The target was an HD/PDEase domain-containing protein from Eubacteriales.

Target sequence: MNIPALVRERYKIWSRFLTEQVGFSLQHSHQHTKEHCARVLLFCLLFAQRENLSEQDADALAMAACFHDSRRMNDGLDIGHGHRAAEYYCTWCAEHEHVLDARVVFIMAYHEQNDKLGKAALRREFPDDPNAVLLYQLFKDADALDRFRLGPEGLDVNYLRTPYAKELVEFSQTLLRIGPERVLSES

Starting binder sequence: MSLRALIKILSTLNYLLGAITDYVESIKSGASEEKIKEDEKQVKIAAEILENAIELADDPDDNPNDLHS

The predicted pose of the binder on its target:
């Protein structure tokens, strides 16, 4: 797969941010690691390129990828971890004088929940933003694409929401096998 | 009701019980007003998640890729 230069440049910046700036509460995870979030980040940046998203919208997806599992307590369902990640993002932004994107808060808070709830929340909170619901859907597909880390039956491709996500299914297996650095160096 | 929906409801109920326990402990231990308000907020969030899990238990569009997300 040929990965555009802009995606490679953004991945380099955001993966360094993930490594250096985001603290993870779960120390001994097998399934919800910084490596998982880095693969989700790459999917988000591929979606941002494919959808011709603005820099602000691409940054929102990247930020959600970096933080979304940072406050997990276990690898199970861990109900509420999305709300905890959203709270950490808010605290992190305040402490670092970083401009908070409220869409990131809601994308993460609802990323583990039924789409009807997340879509309703995004529509209610951002009625004048034509991309808020799309960003939520793209993020959840990016997160879903890494489900092969759970086993060969981990991903149900019929429940991917966006056409481009379905095109990335085989790539997601390669990415899991060799990692993002190898994929980017070999493209 | 599917097994997936039942597991979500039971997991959410357990999460709510944990949030209630934390809230009660913060009152019992005389924690700060800020901590008590935060724990009360977590109870309200957990209760809403449980209500939604029950309301959507038989939603055919419930996405299996959201488990362990």
């Amino acid at each position: 797969m040929n990965i555009p230069a802009l995606v490679r440049e953004r991945y380099k910046i955001w993966s360094r941010f993930l490594t250096e700036q985001v603290g993870f509460s779960l120390q001994h995870s097998h399934q919800h690691t910084k490596e998982h979030c880095a693969r989700v980040l790459l999917f988000c940046l591929l979606f941002a390129q494919r959808e011709n998203l603005s820099e602000q919208d691409a940054d929102a997806l990247a930020m959600a990828a970096c933080f979304h599992d940072s406050r997990r307590m276990n690898d199970g369902l861990d109900i509420g971890h999305g709300h905890r990640a959203a709270e950490y993002y808010c605290t992190w932004c305040a402490e670092h004088e970083h401009v908070l994107d409220a869409r990131v808060v809601f994308i993460m808070a609802y990323h583990e929940q039924n789409d009807k709830l997340g879509k309703a929340a995004l529509r209610r909170e951002f009625p004048d933003d034509p991309n808020a619901v799309l960003l939520y859907q793209l993020f959840k597909d990016a997160d879903a694409l890494d489900r092969f880390r759970l086993g060969p039956e981990g991903l149900d491709v019929n429940y991917l929401r966006t056409p481009y996500a379905k095109e990335l299914v085989e790539f997601s297996q390669t990415l899991l096998r060799i990692g993002p650095e190898r994929v980017l160096s070999e493209s | 009701m599917s097994l997936r929906a039942l597991i979500k409801i039971l997991s959410t109920l357990n999460y709510l019980l944990g949030a209630i326990t934390d809230y009660v402990e913060s009152i019992k231990s005389g924690a700060s007003e800020e901590k008590i308000k935060e724990d009360e907020k977590q109870v309200k969030i957990a209760a809403e998640i449980l209500e939604n899990a029950i309301e959507l238990a038989d939603d055919p569009d419930d996405n299996p890729n959201d488990l362990h997300s």

All structures and effects on binding were computed, not measured.

The first design, with arginine in place of the binder's Lys8 and histidine in place of Glu38, was predicted to strengthen binding. Glu38 had sat near the like-charged target Glu87, whereas histidine hydrogen-bonded to it, probably relieving repulsion, although binder Lys41 and Gln42 lost their bonds there. Arg8 only grazed target Leu77 and Ile79. Neither mutation was tested alone, and this design became the parent.

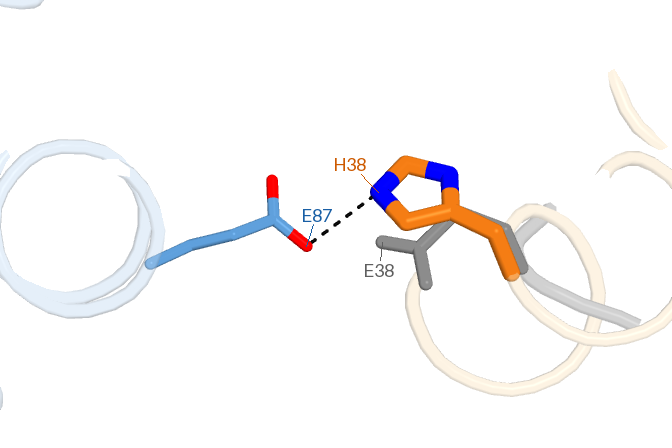
Histidine in place of Glu38 beside target Glu87, with the old side chain gray, the new one orange and the target blue. Throughout, dashed lines are the polar contacts of just the one model drawn; the description keeps to bonds found in a majority of the models.

Asparagine in place of Ile49, glutamate in place of Asp59, tyrosine in place of Asp66 and aspartate in place of Ser69 were predicted to weaken binding greatly. The binder could not be placed reliably. Removing Ile49 from target Ile79, and Asp66 from its salt bridges with target Lys140 and Arg161, may have contributed.

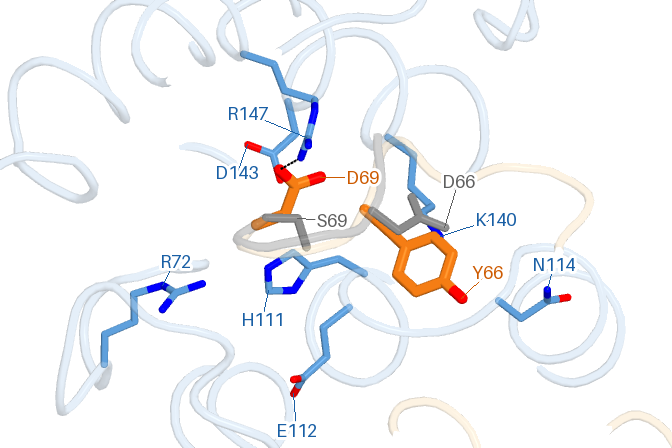
Aspartate in place of Ser69 and tyrosine in place of Asp66, with target Arg72, Lys140 and Arg147.

With leucine in place of Asn65, the next design was expected to be a much weaker binder. Asparagine had nestled against target Ala144, Arg147 and Asp156 and hydrogen-bonded to the Asp156 backbone. Leucine kept only the main-chain bond to Arg147, suggesting that this site needs a compact, polar side chain.

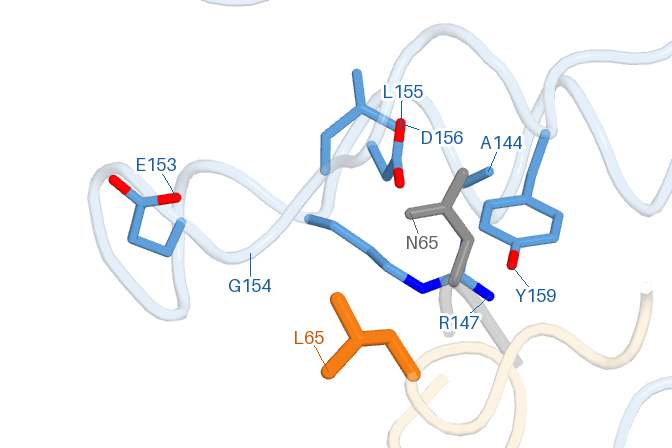
Leucine in place of Asn65, with target Ala144, Arg147 and Asp156.

Tryptophan in place of Asp59 was predicted to weaken binding sharply. The ring lay against target Asn114 and Lys116, but apparently could not make up for aspartate's hydrogen bond to the former and salt bridge to the latter.

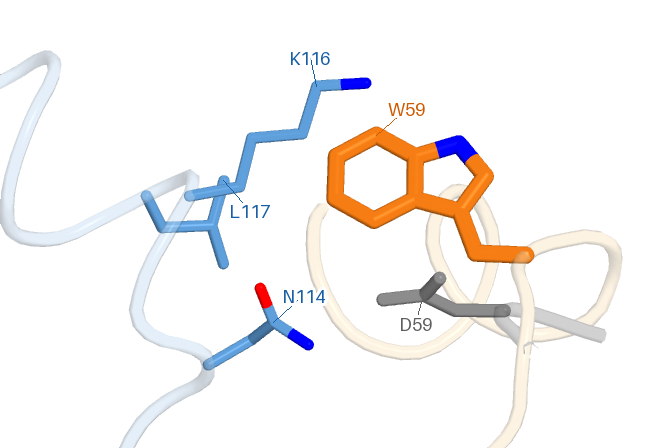
Tryptophan in place of Asp59, with target Asn114, Lys116 and Leu117.

Tryptophan in place of Pro64 was expected to give a far weaker binder. Proline had rested against target Asp156 and Tyr159, while tryptophan found no lasting partner. Binder Asp59 also lost its bonds, so the rigid proline may organize the surrounding loop.

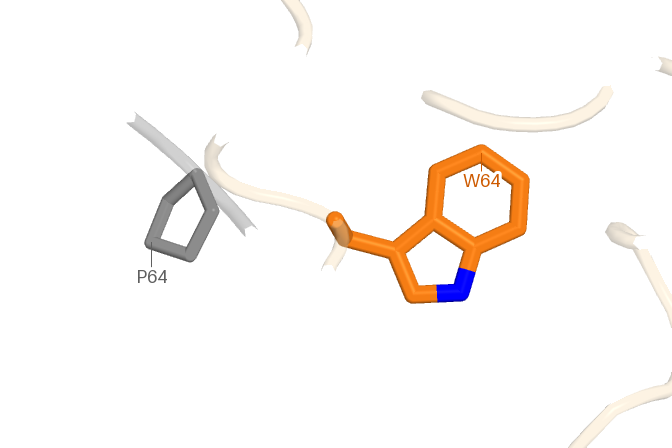
Tryptophan in place of Pro64, with the old binder overlaid on the new pose and no target residue near enough to draw.

Another design combined phenylalanine in place of Ile7, alanine in place of Ile49, serine in place of Asn63 and lysine in place of Asn65. It was expected to be a much weaker binder, and its position on the target was uncertain. The mutations removed side chains that had met target Ile79, Tyr159 and Asp156, including the already sensitive Asn65.

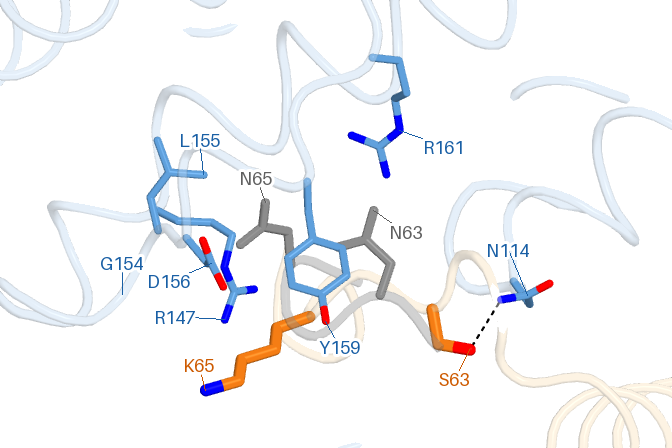
Lysine in place of Asn65 and serine in place of Asn63, with target Arg147, Asp156 and Tyr159.

Glutamate in place of Leu67 was predicted to strengthen binding. It kept the main-chain bond to target Arg147 and added contact with target Leu77, while neighboring His68 gained hydrogen bonds to the target backbone at Asp75 and Gly76. An acidic residue near Arg147 may have helped seat the binder's tail. This design became the parent.

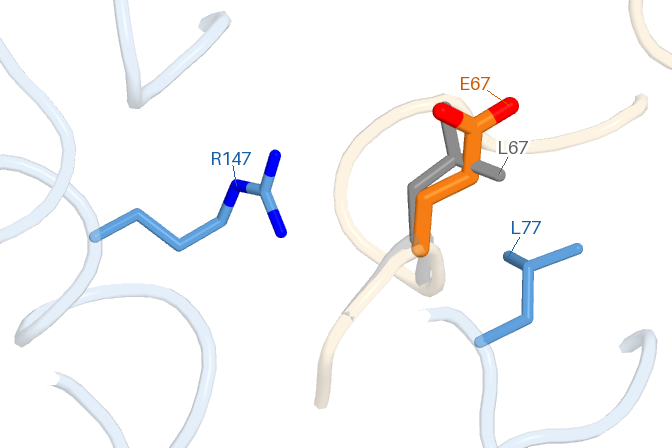
Glutamate in place of Leu67, with target Leu77 and Arg147.

Together, alanine in place of His38, valine in place of Ile49, tyrosine in place of Asp61 and methionine in place of Asn65 were predicted to weaken binding greatly. Methionine touched more of the target than asparagine had but lacked its bond to the target's Asp156 backbone, and alanine gave up the bond to target Glu87. These polar losses plausibly outweighed the added contact.

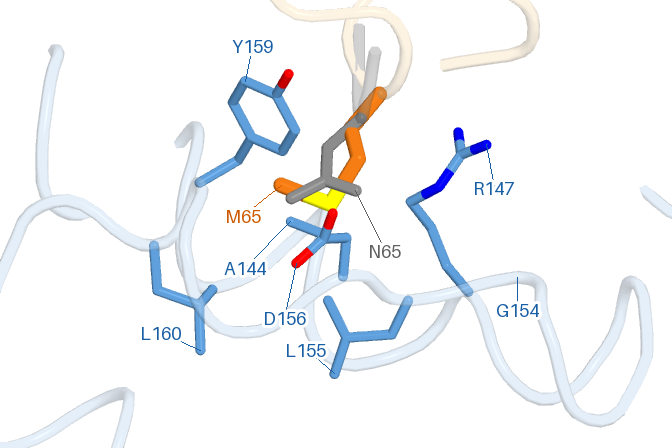
Methionine in place of Asn65, with target Ala144, Arg147, Leu155, Asp156 and Tyr159.

A design with lysine in place of His38 and aspartate in place of His68 was expected to be a weaker binder. Lys38 formed no salt bridge to replace histidine's hydrogen bond with target Glu87. Asp68 traded contacts with target Asp75 and Gly76 for a bond to the target's Leu77 backbone, and binder Glu67 lost contact with that leucine. Either mutation could have been responsible.

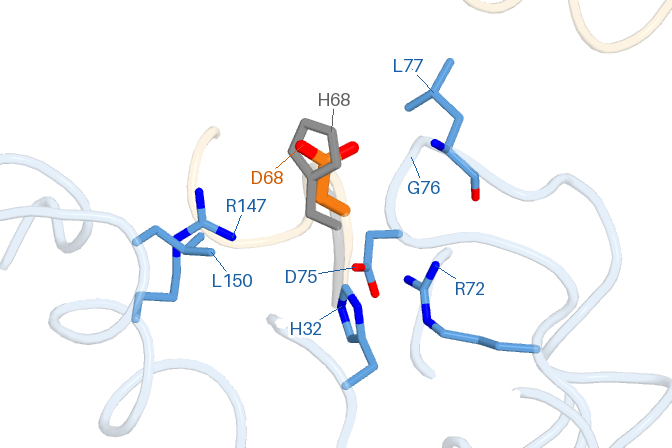
Aspartate in place of His68, with target Asp75, Gly76 and Leu77.

Leucine in place of Tyr15, asparagine in place of Asp62, glutamine in place of Glu67 and asparagine in place of Ser69 were predicted to weaken binding severely. Leu15 lost tyrosine's contact with target Ile79 and its hydrogen bond to target Arg84, and Gln67 no longer lay against target Leu77. New contacts from Asn69 to target Asp143 and Arg147 apparently did not compensate.

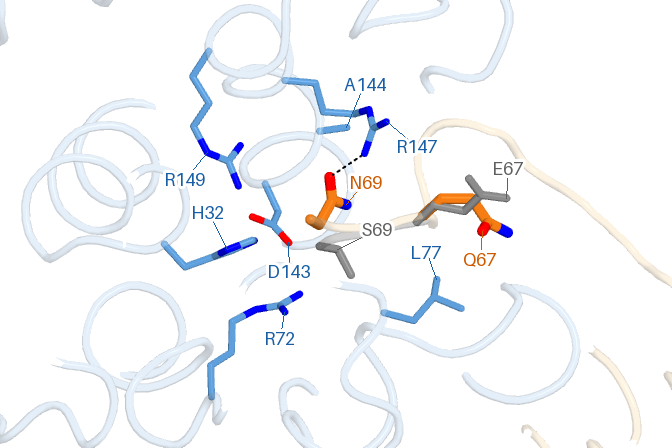
Asparagine in place of Ser69 and glutamine in place of Glu67, with target Leu77, Asp143 and Arg147.

With valine in place of Gln42 and glutamate in place of Asp66, a much weaker binder was expected. The local contacts did not explain this: Val42 gained contact with target His83, and Glu66 kept the salt bridges to target Lys140 and Arg161. Losses elsewhere, at target Ile79 and Arg84, hinted that the binder's helices had shifted.

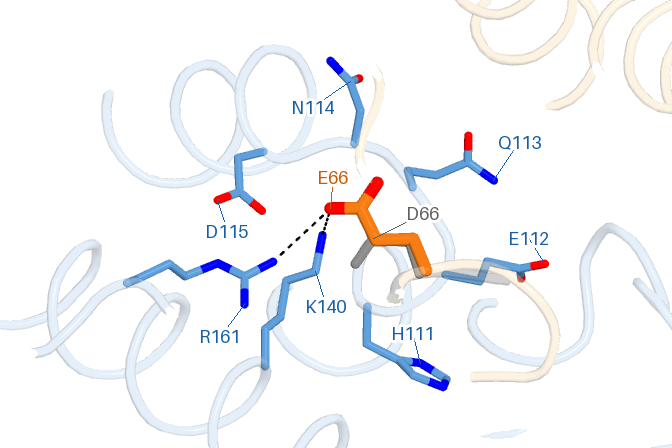
Glutamate in place of Asp66, with target Asp115, Lys140 and Arg161.

Glycine in place of both Tyr15 and Leu56, leucine in place of Pro64 and asparagine in place of Asp66 were predicted to weaken binding greatly. The glycines removed side chains that had covered target Ile79, Gly80, Asn114 and Leu117, and may have loosened the helices. Leu64 only brushed target Tyr159. Asn66 exchanged salt bridges for hydrogen bonds, but its own effect could not be separated.

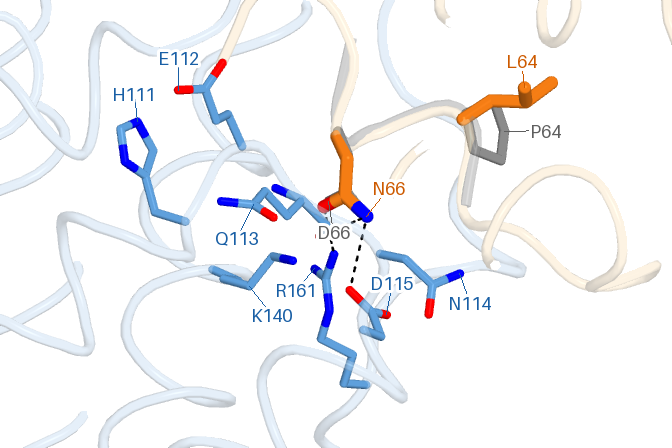
Asparagine in place of Asp66 and leucine in place of Pro64, with target Gln113, Asp115, Lys140 and Arg161.

The design with serine in place of Thr12, isoleucine in place of Leu17, asparagine in place of Asp66 and tyrosine in place of His68 was expected to be a stronger binder. Asp66 had lain near the like-charged target Asp115. Neutral asparagine hydrogen-bonded to that residue and to the target's Lys140, Arg161 and Gln113 backbone, which plausibly suited this patch of mixed charge. Tyr68 lay against target Gly76 and Leu77, and binder Arg8 gained a salt bridge to target Glu112. Ser12 and Ile17 made little or no contact. No mutation could be credited alone, and all passed into the new parent.

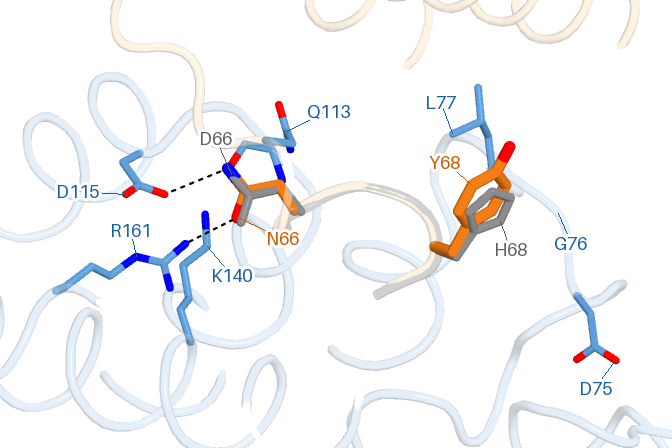
Tyrosine in place of His68 and asparagine in place of Asp66, with target Gly76, Leu77, Asp115, Lys140 and Arg161.

Lysine in place of Arg8, glutamate in place of both Tyr15 and His38, and valine in place of Ser69 were predicted to weaken binding sharply. Lys8 lost arginine's hold on target Ile79 and Glu112, Glu15 lost the bond to target Arg84, and Glu38 again brought a like charge near target Glu87. Val69 kept its main-chain bonds and added contacts, making it a less obvious cause.

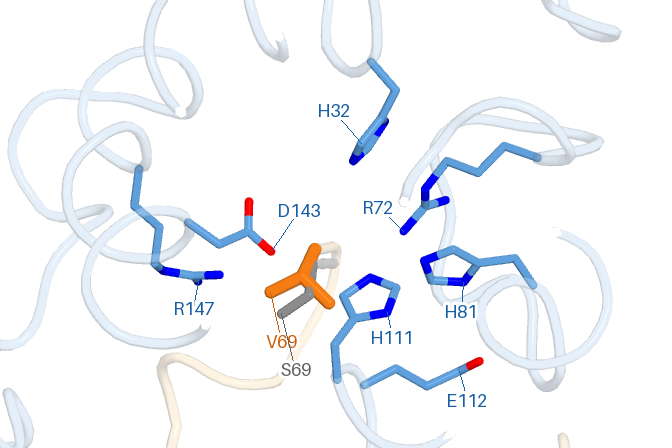
Valine in place of Ser69, with target Arg72, His81, His111, Glu112 and Asp143.

With aspartate in place of Ser12, tyrosine in place of both Leu56 and Ser69, and lysine in place of Tyr68, the design was expected to be a far weaker binder. Binder residues 68 and 69 lost their main-chain bonds to target His32, Arg72 and His81, perhaps because a bulky terminal residue displaced the tail. Asp12 and Tyr56 added contact with target Ile79 and Lys116, respectively, without offsetting the losses.

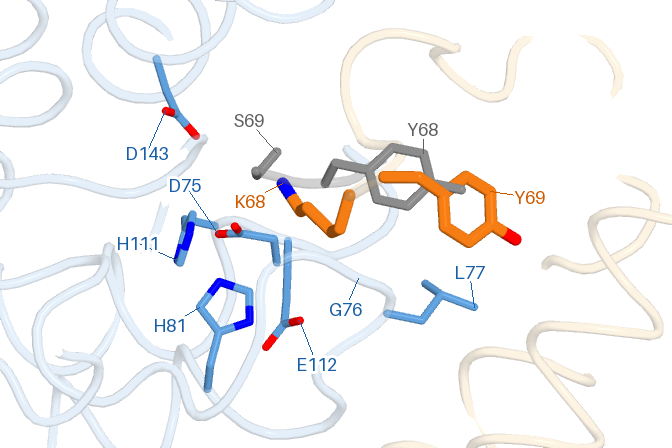
Lysine in place of Tyr68 and tyrosine in place of Ser69, with target Leu77, His81 and Glu112.

Asparagine in place of Asp59 and histidine in place of Asn63 were predicted to weaken binding greatly. Asp59 had held target Asn114 and Lys116, and Asn63 had bonded to the target's Tyr159 backbone, but neither replacement kept a stable contact. As with tryptophan at position 59, losing the negative charge probably contributed.

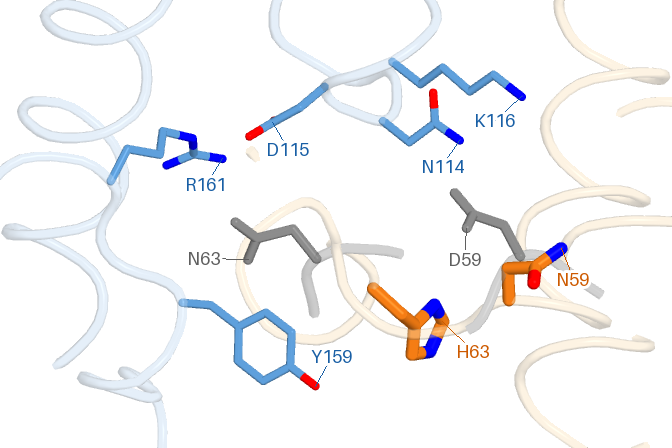
Histidine in place of Asn63 and asparagine in place of Asp59, with target Asn114, Lys116 and Tyr159.

The best design carried Arg8, Ser12, Ile17, His38, Asn66, Glu67 and Tyr68. It was expected to be a much stronger binder than the starting sequence, and its interface was modelled with confidence.

Final binder sequence: MSLRALIRILSSLNYLIGAITDYVESIKSGASEEKIKHDEKQVKIAAEILENAIELADDPDDNPNNEYS

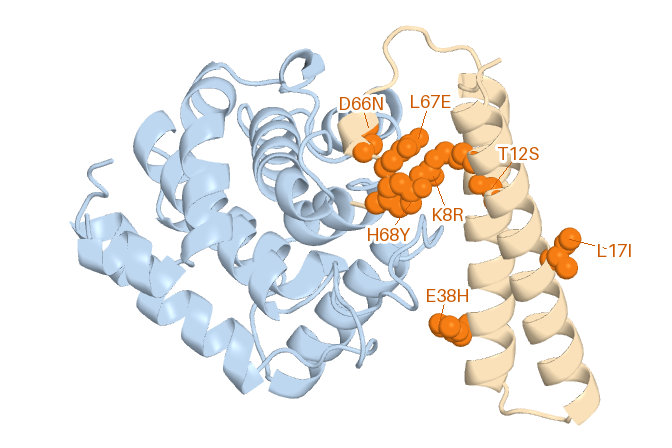
The final complex, with the target pale blue, the binder pale orange and side chains that differ from the start as orange spheres.

Overall, the predictions favored a closely fitted, largely polar binder tail: an acid at position 59 for target Lys116, asparagines at 63 and 65 for the target backbone, and proline between them. They favored glutamate at 67 and, in combination, a neutral amide at 66 and an aromatic ring at 68. A small serine at 69 was compatible with the terminal main-chain bonds.

On the helices, the favored binder offered Arg8 to target Glu112, Tyr15 and Ile49 to target Ile79, His38 to target Glu87 and Leu56 to target Leu117, although these positions were only varied alongside others. The predictions disfavored tryptophan at 59 or 64 and hydrophobic residues at 65, as well as designs that put an acid beside target Glu87, stripped contacting side chains from the helices or ended the tail with a bulky ring.